Researcher: What is the target, and where does the binder sit on it?

Modeller: It is a phage ABA sandwich domain-containing protein. The site is a largely hydrophobic helical surface beside a strand and loops, with charged residues around it. Every structure and outcome here comes from computation, not from experimental measurement.

Researcher: The target sequence is: MKKYNCNNTLEYVHEAARMCRAFDKCNGCDGCPLVKKSCCGIFDVTPEHIRRVQAWSDNHPEITLTGKQVEIFKALNLLGFRYIAKDSDGAVYAFTERPGKGLEAWGGNGEYFSVKVLRSEVSAAISALVNWSDEEPLCIAEALEQAEEANP

The starting design, a 91-residue minibinder, is: MSEERRRLEERRESLLERVERLRRRIEEYPAEVGRSERRRALRLAALILNFLRQGPEDREVIEILEDILNEIIELLREIKRRAREEEEEGR

Folding the sequences together gives this model.
Amino acid sequence: MKKYNCNNTLEYVHEAARMCRAFDKCNGCDGCPLVKKSCCGIFDVTPEHIRRVQAWSDNHPEITLTGKQVEIFKALNLLGFRYIAKDSDGAVYAFTERPGKGLEAWGGNGEYFSVKVLRSEVSAAISALVNWSDEEPLCIAEALEQAEEANP
Amino acid sequence: MSEERRRLEERRESLLERVERLRRRIEEYPAEVGRSERRRALRLAALILNFLRQGPEDREVIEILEDILNEIIELLREIKRRAREEEEEGR
Repeated sequence: MKKYNCNNTLEYVHEAARMCRAFDKCNGCDGCPLVKKSCCGIFDVTPEHIRRVQAWSDNHPEITLTGKQVEIFKALNLLGFRYIAKDSDGAVYAFTERPGKGLEAWGGNGEYFSVKVLRSEVSAAISALVNWSDEEPLCIAEALEQAEEANP
Repeated sequence: MSEERRRLEERRESLLERVERLRRRIEEYPAEVGRSERRRALRLAALILNFLRQGPEDREVIEILEDILNEIIELLREIKRRAREEEEEGR
């Protein structure tokens, strides 16, 4: 898992751009740490902005997939599975529809299966990508997109 | 006509037979025994059958479908266990 140091200018720009793209896919700049009074502050590289991007970066680690994991994720995506999530007891599932986080487990409509039925090395690698502390499920499409960007 | 393509076709046909057999075994139990497990198992079976009809040639897709079959097998085991428990309680 790649850790970034936002006090390094290139790494700050990289992570700020990644953060901006993440918000753009959701609600535009709603809730973005760099928005002040409806104005985007992405180009104001102040110590406070560096700290905010660093905090976001620390809580949103970039997902690095091996070539084999990319193949598995592509196959899951073709089969209609879109999300991965881990329950409080450590069980990991693949979901066809976005699951909601409940009291002790993720749930919702659609189909799902336990990732443990996959080959052990793949199951372990997928399980390592998710934690019960996550507030959002892992989106397979986003993980694939990040893998393509990290591997130019 | 590669040997890999022929082997993948054999795997697809084997998987089809196994899934259909599992569906039949699940349907032999009363619908009220393990209703949740039954619903999940039958829906996963339908997913596998739907993709097998499309004639997938991707090795990873076929292997994932085979792995998902193991989830169906586990669900059938749970249905069998619940059926035995009900039979023992009803004596």

How do they meet?

Modeller: The binder's helix 3 lies across the target's Ala75, Leu76 and Leu79 and extends to Phe113. Its helix 2 reaches Leu79, Phe81, Glu111 and Tyr112. Each trial alters the incumbent, the best design so far.

Researcher: What does F51Y, in helix 2, do?

Modeller: It roughly ties with the incumbent in silico and is not kept. Phe51 packs against the target's Leu78 and Leu79, while Tyr51 retains only Leu79. The added hydroxyl seems tolerated but finds no partner.

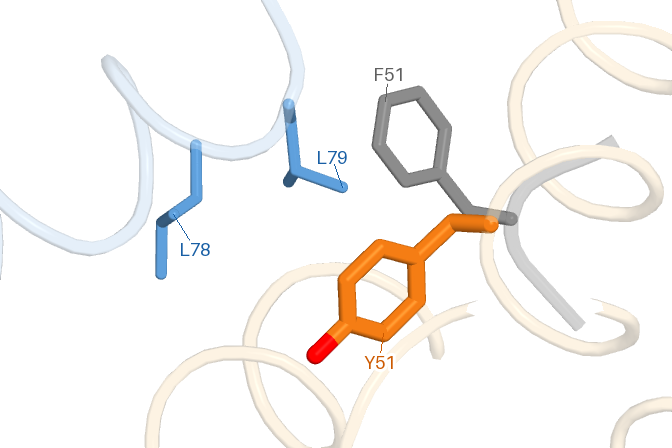
F51Y beside the target's Leu78 and Leu79, with the old side chain gray, the new one orange and target residues blue. These views use one predicted model apiece and draw its polar contacts as dashes; some don't hold up in repeat predictions, and the text doesn't count them.

Researcher: And L47Q, a turn earlier?

Modeller: That underperforms badly in silico. Leu47 rests on the target's Phe81, and glutamine trades this for a hydrogen bond to Glu111. The binder's Arg40 also loses contacts with the target's Tyr112. A flexible amide is probably a poor substitute for a side chain covering Phe81.

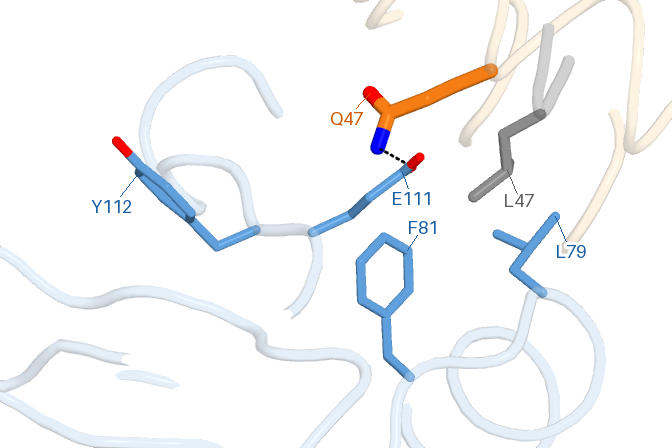
L47Q with the target's Leu79, Phe81, Glu111 and Tyr112.

Researcher: What about L47F?

Modeller: It outperforms the starting design in silico and becomes the incumbent. Phenylalanine keeps the contact with the target's Phe81 and adds Leu79 and Glu111, so a flat ring appears to fill this spot better. Elsewhere, the binder's Glu74 gains a salt bridge to the target's Lys116.

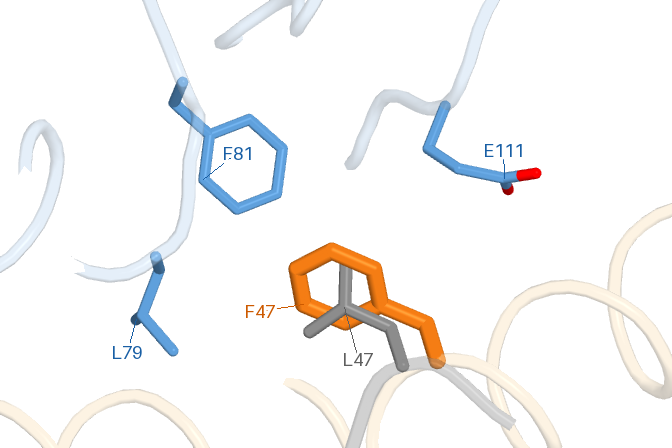
L47F with the target's Leu79, Phe81 and Glu111.

Researcher: How does F47Y fare together with E71N, in helix 3?

Modeller: The pair underperforms in silico, so Phe47 stays. Tyr47 hydrogen-bonds to the backbone of the target's Leu79 and reaches Thr96. The binder's Glu71 packs on the target's Phe113 and Ser114 and hydrogen-bonds to the Ser114 backbone, whereas Asn71 touches only Val117. Either substitution could be responsible.

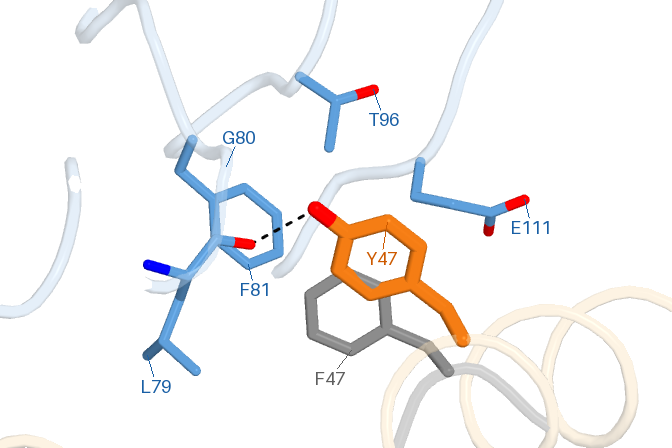
F47Y with the target's Leu79, Gly80, Phe81, Thr96 and Glu111.

Researcher: And E71Y on its own?

Modeller: In silico, it underperforms the incumbent. Tyrosine lies against the target's Val117, giving up Phe113 and the hydrogen bond to Ser114. The ring presumably cannot reproduce the way glutamate fits along that strand.

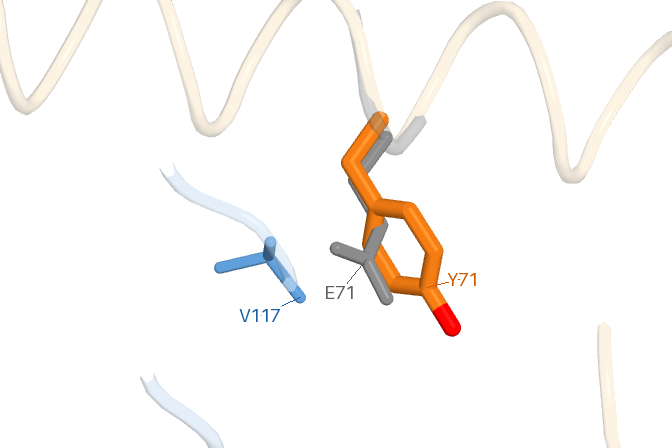
E71Y near the target's Val117, with the old binder laid onto the new pose.

Researcher: What happens with N70L, next door?

Modeller: The design underperforms by a wide margin in silico. Asn70 only grazes the target's Val117, and leucine finds no lasting partner. Other contacts shift, with the binder's Ile64 leaving the target's Ala75, but these changes do not explain so large a drop.

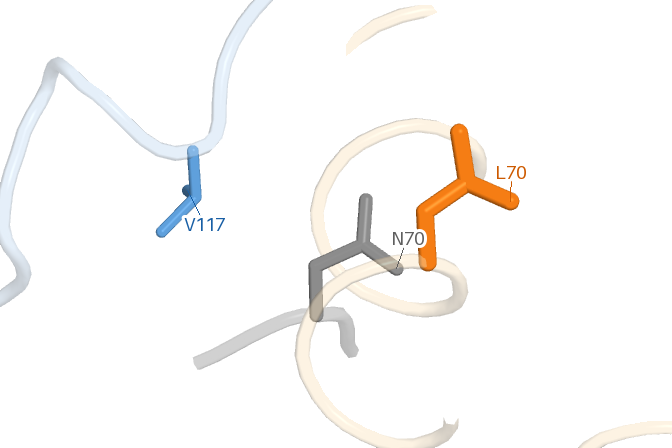
N70L near the target's Val117.

Researcher: Back in helix 2, what about F51V?

Modeller: Valine underperforms phenylalanine in silico, although both touch the target's Leu79. Since tyrosine is tolerated here, the likely cause is that a small, branched side chain covers the leucine less fully than a ring does.

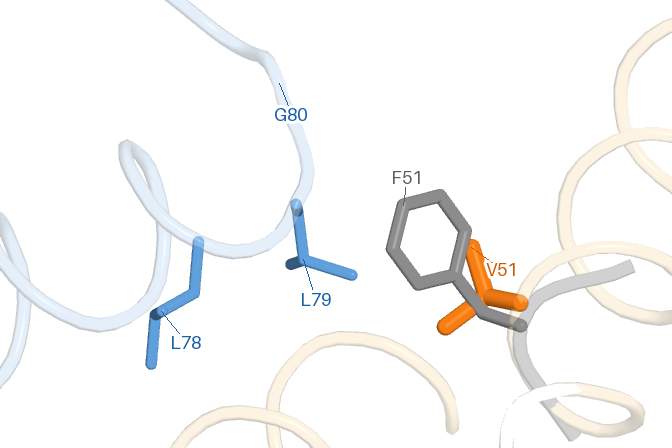
F51V with the target's Leu78, Leu79 and Gly80.

Researcher: And R43G, in the same helix?

Modeller: It comes out about level in silico, leaving the incumbent in place. Arg43 packs against the target's Glu111 and forms a salt bridge with it, while glycine hardly reaches it. That bridge seems to add little, as is common for ion pairs exposed to water.

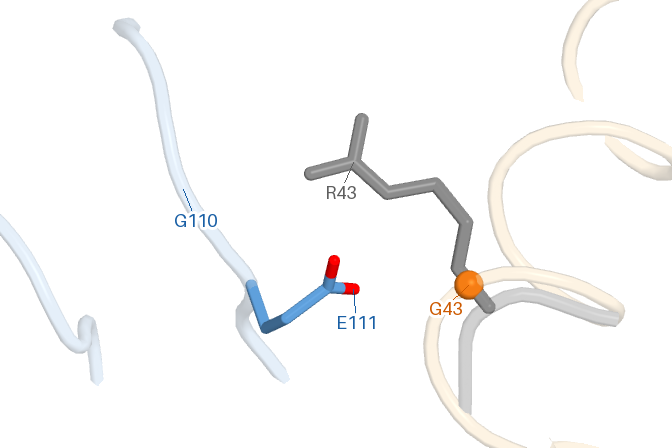
R43G with the target's Gly110 and Glu111.

Researcher: How about R40F, a turn before that?

Modeller: This substitution underperforms in silico. Arg40 both packs on the target's Tyr112 and hydrogen-bonds to it, but phenylalanine makes no stable contact. Arginine's reach and hydrogen-bond donors probably help secure this edge of the interface.

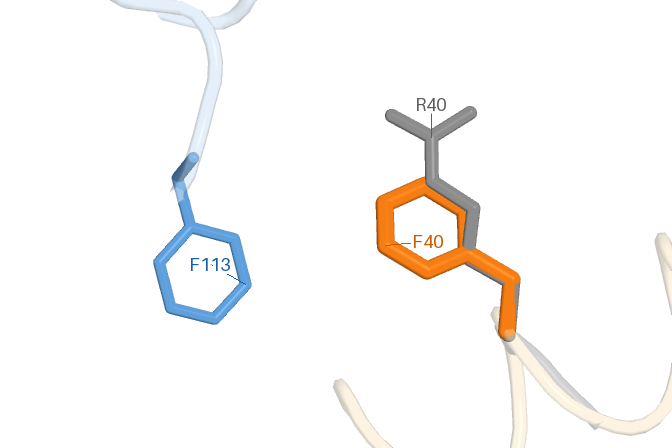
R40F near the target's Phe113, with the old binder laid onto the new pose.

Researcher: What does V61W do in helix 3?

Modeller: It underperforms severely in silico. Val61 nestles against the target's Ala75, Leu78 and Leu79, and with tryptophan the binder has no reliable predicted placement. The space is probably too tight for a double ring.

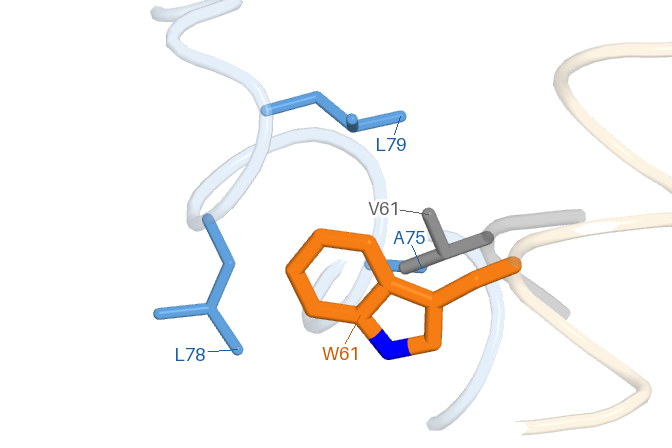
V61W with the target's Ala75, Leu78 and Leu79.

Researcher: And its neighbor, with E60Q?

Modeller: In silico it is about even with the incumbent, and it is not adopted. Glu60 forms salt bridges with the target's Lys68 and Arg119, while glutamine just brushes the target's Glu71, Ile72 and Ala75. The negative charge looks dispensable, perhaps because it also lies near the target's acidic Glu71.

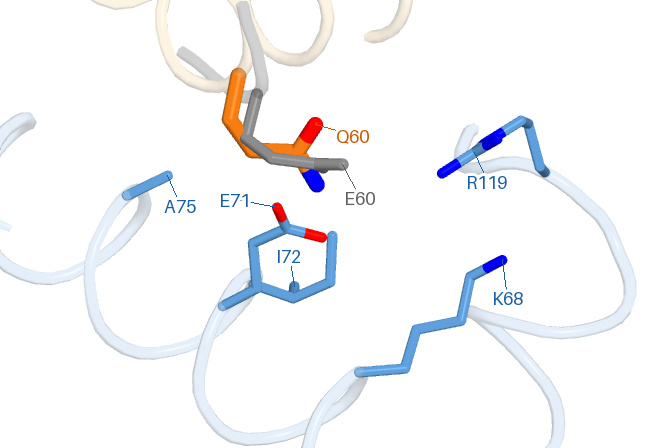
E60Q with the target's Lys68, Glu71, Ile72, Ala75 and Arg119.

Researcher: What comes of F47W?

Modeller: Tryptophan underperforms in silico. It retains the target's Leu79 and Phe81 but loses Glu111. The binder's Ile68 also leaves the target's Phe81, and the binder's Glu71 leaves Phe113, suggesting that the larger ring disturbs the packing of helix 3.

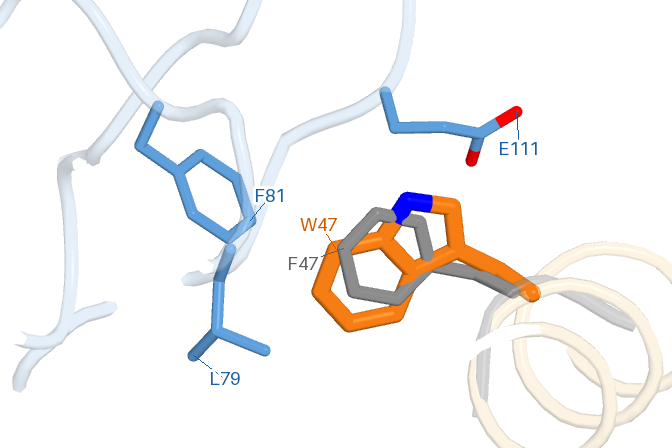
F47W with the target's Leu79, Phe81 and Glu111.

Researcher: What about D67H with E74R, both in helix 3?

Modeller: Together they underperform heavily in silico. The incumbent's Asp67 packs on the target's Val117 and Leu118, and its Glu74 pairs with Lys116, but the variant's position on the target is uncertain. Removing two acids near the target's Lys116 and Arg119 may be unfavorable, though the two effects cannot be separated.

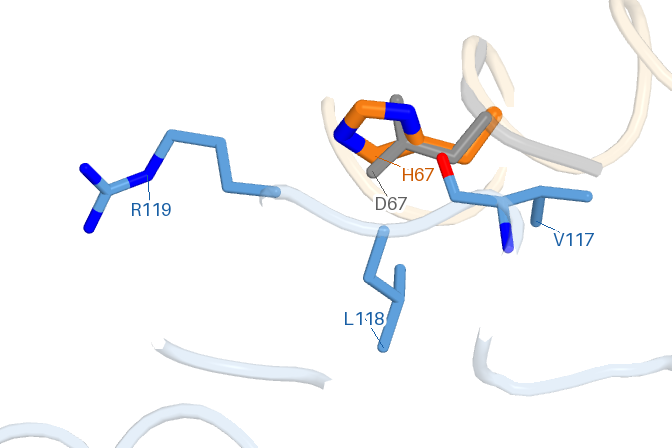
D67H with the target's Val117, Leu118 and Arg119.

Researcher: And E71D in the binder?

Modeller: It underperforms the incumbent in silico. Aspartate keeps the charge and the hydrogen bond to the target's Ser114 backbone, but packs on Val117 instead of Phe113 and Ser114. Asparagine and tyrosine also miss Phe113, so glutamate's length and shape seem to matter.

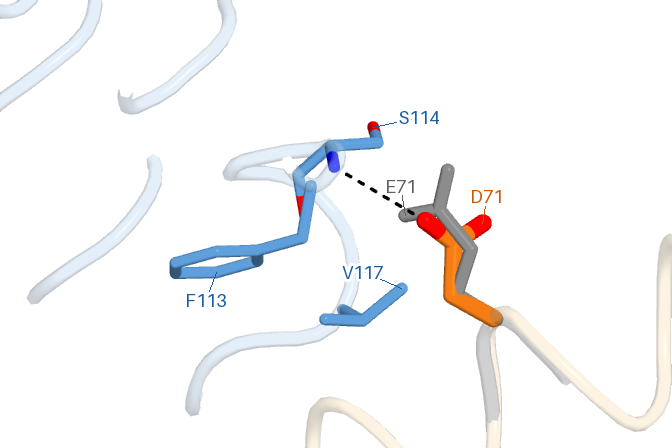
E71D with the target's Phe113, Ser114 and Val117.

Researcher: How does L65W, midway along helix 3, turn out?

Modeller: In silico, it underperforms drastically. Leu65 sits against the target's Leu79, and tryptophan leaves no trustworthy model of the complex. The extra bulk may crowd the interface or the binder's own core.

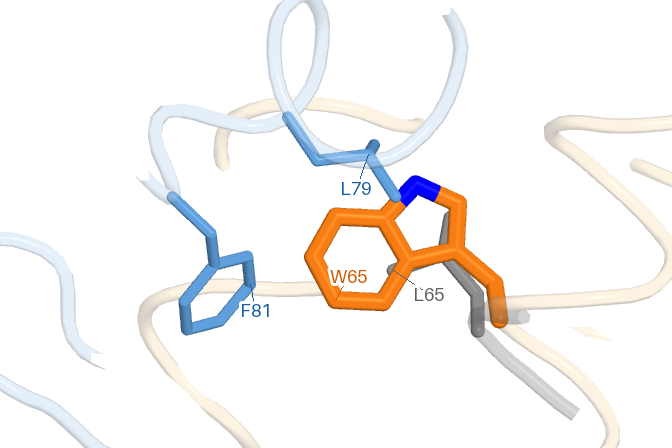
L65W with the target's Leu79 and Phe81.

Researcher: What about R43H in helix 2 combined with E60M in helix 3?

Modeller: The combination outperforms in silico, and both substitutions join Phe47 in the new incumbent. His43 gives up the salt bridge to the target's Glu111 and scarcely touches it. Met60 exchanges its salt bridges for packing on the target's Glu71, Ile72 and Ala75. That nonpolar contact is a plausible source of the gain, but neither substitution is tested alone.

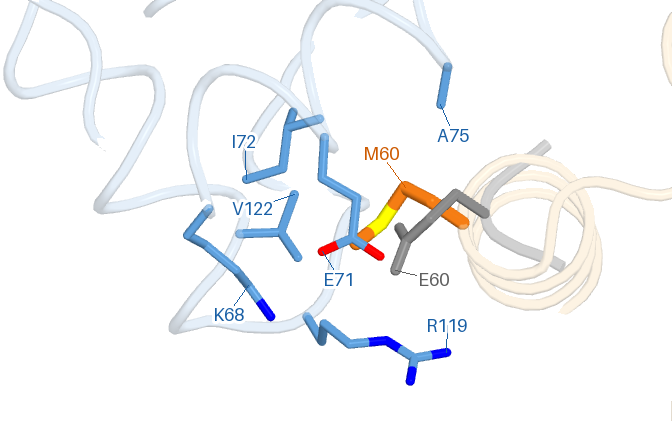
E60M with the target's Lys68, Glu71, Ile72, Ala75, Arg119 and Val122.

Researcher: And F47H on that design?

Modeller: Histidine outperforms phenylalanine in silico and is carried forward. In the incumbent, Phe47 packs on the target's Leu79 and Phe81. His47 packs on Phe81 and Glu111 and hydrogen-bonds to the Leu79 backbone, while the binder's Arg40 regains hydrogen bonds and packing with the target's Tyr112. A compact ring with a donor seems to suit this partly polar spot. Tyr47 makes a similar bond, but it is larger and is only seen alongside E71N.

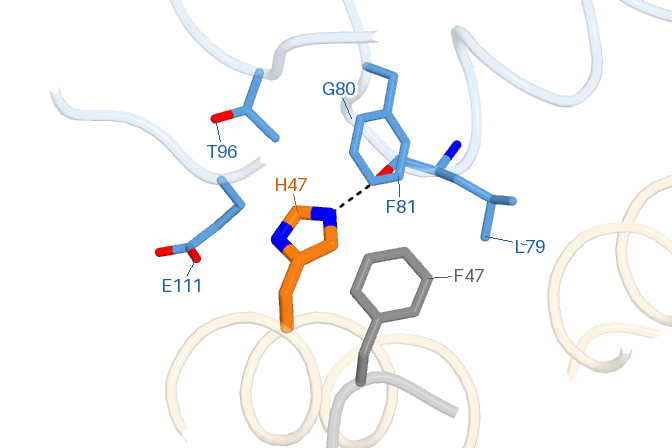
F47H with the target's Leu79, Gly80, Phe81, Thr96 and Glu111.

Researcher: What does E63W do in helix 3?

Modeller: It underperforms in silico and is dropped. Glu63 packs against the target's Arg119 and forms a salt bridge with it. Tryptophan keeps the packing and adds Val122, but cannot pair with the charge, and the binder's Ile68 loses the target's Phe81. The new contact apparently fails to offset those losses.

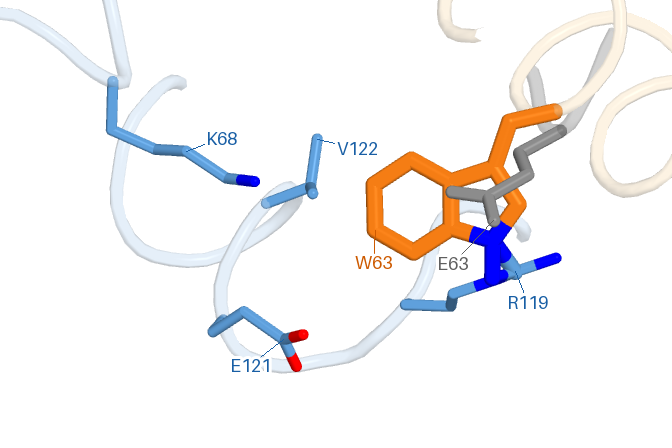
E63W with the target's Lys68, Arg119, Glu121 and Val122.

Researcher: Which design is best overall?

Modeller: The one carrying R43H, L47H and E60M relative to the start, which it far outperforms in silico, with a confidently predicted interface. Its sequence is: MSEERRRLEERRESLLERVERLRRRIEEYPAEVGRSERRRALHLAAHILNFLRQGPEDRMVIEILEDILNEIIELLREIKRRAREEEEEGR

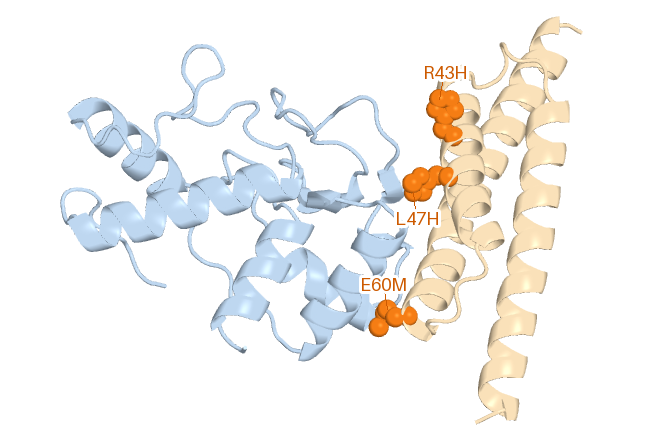
The whole final complex, with the target pale blue, the binder pale orange and side chains that differ from the start as orange spheres.

Researcher: So what does this target want from a binder?

Modeller: The predictions favor a snug hydrophobic center. The binder's Phe51, Val61, Ile64 and Leu65 surround the target's Leu79, and its Ile68 covers Phe81 and Phe113, although Ile64 and Ile68 are never varied. Binder position 51 prefers an aromatic ring, and position 47 a compact one, ideally histidine, which can bond to the target's backbone. Methionine at 60 and histidine at 43 are favored as a pair.

Around that center, the predictions favor keeping the binder's Arg40 against the target's Tyr112, its Glu71 along Phe113 and Ser114, and its Glu63 and Asp67 beside Arg119. The original salt bridges from positions 43 and 60 appear expendable. They argue against tryptophan at binder positions 47, 61, 63 and 65, glutamine at 47, valine at 51, phenylalanine at 40, leucine at 70, tyrosine or aspartate at 71, and histidine at 67 combined with arginine at 74.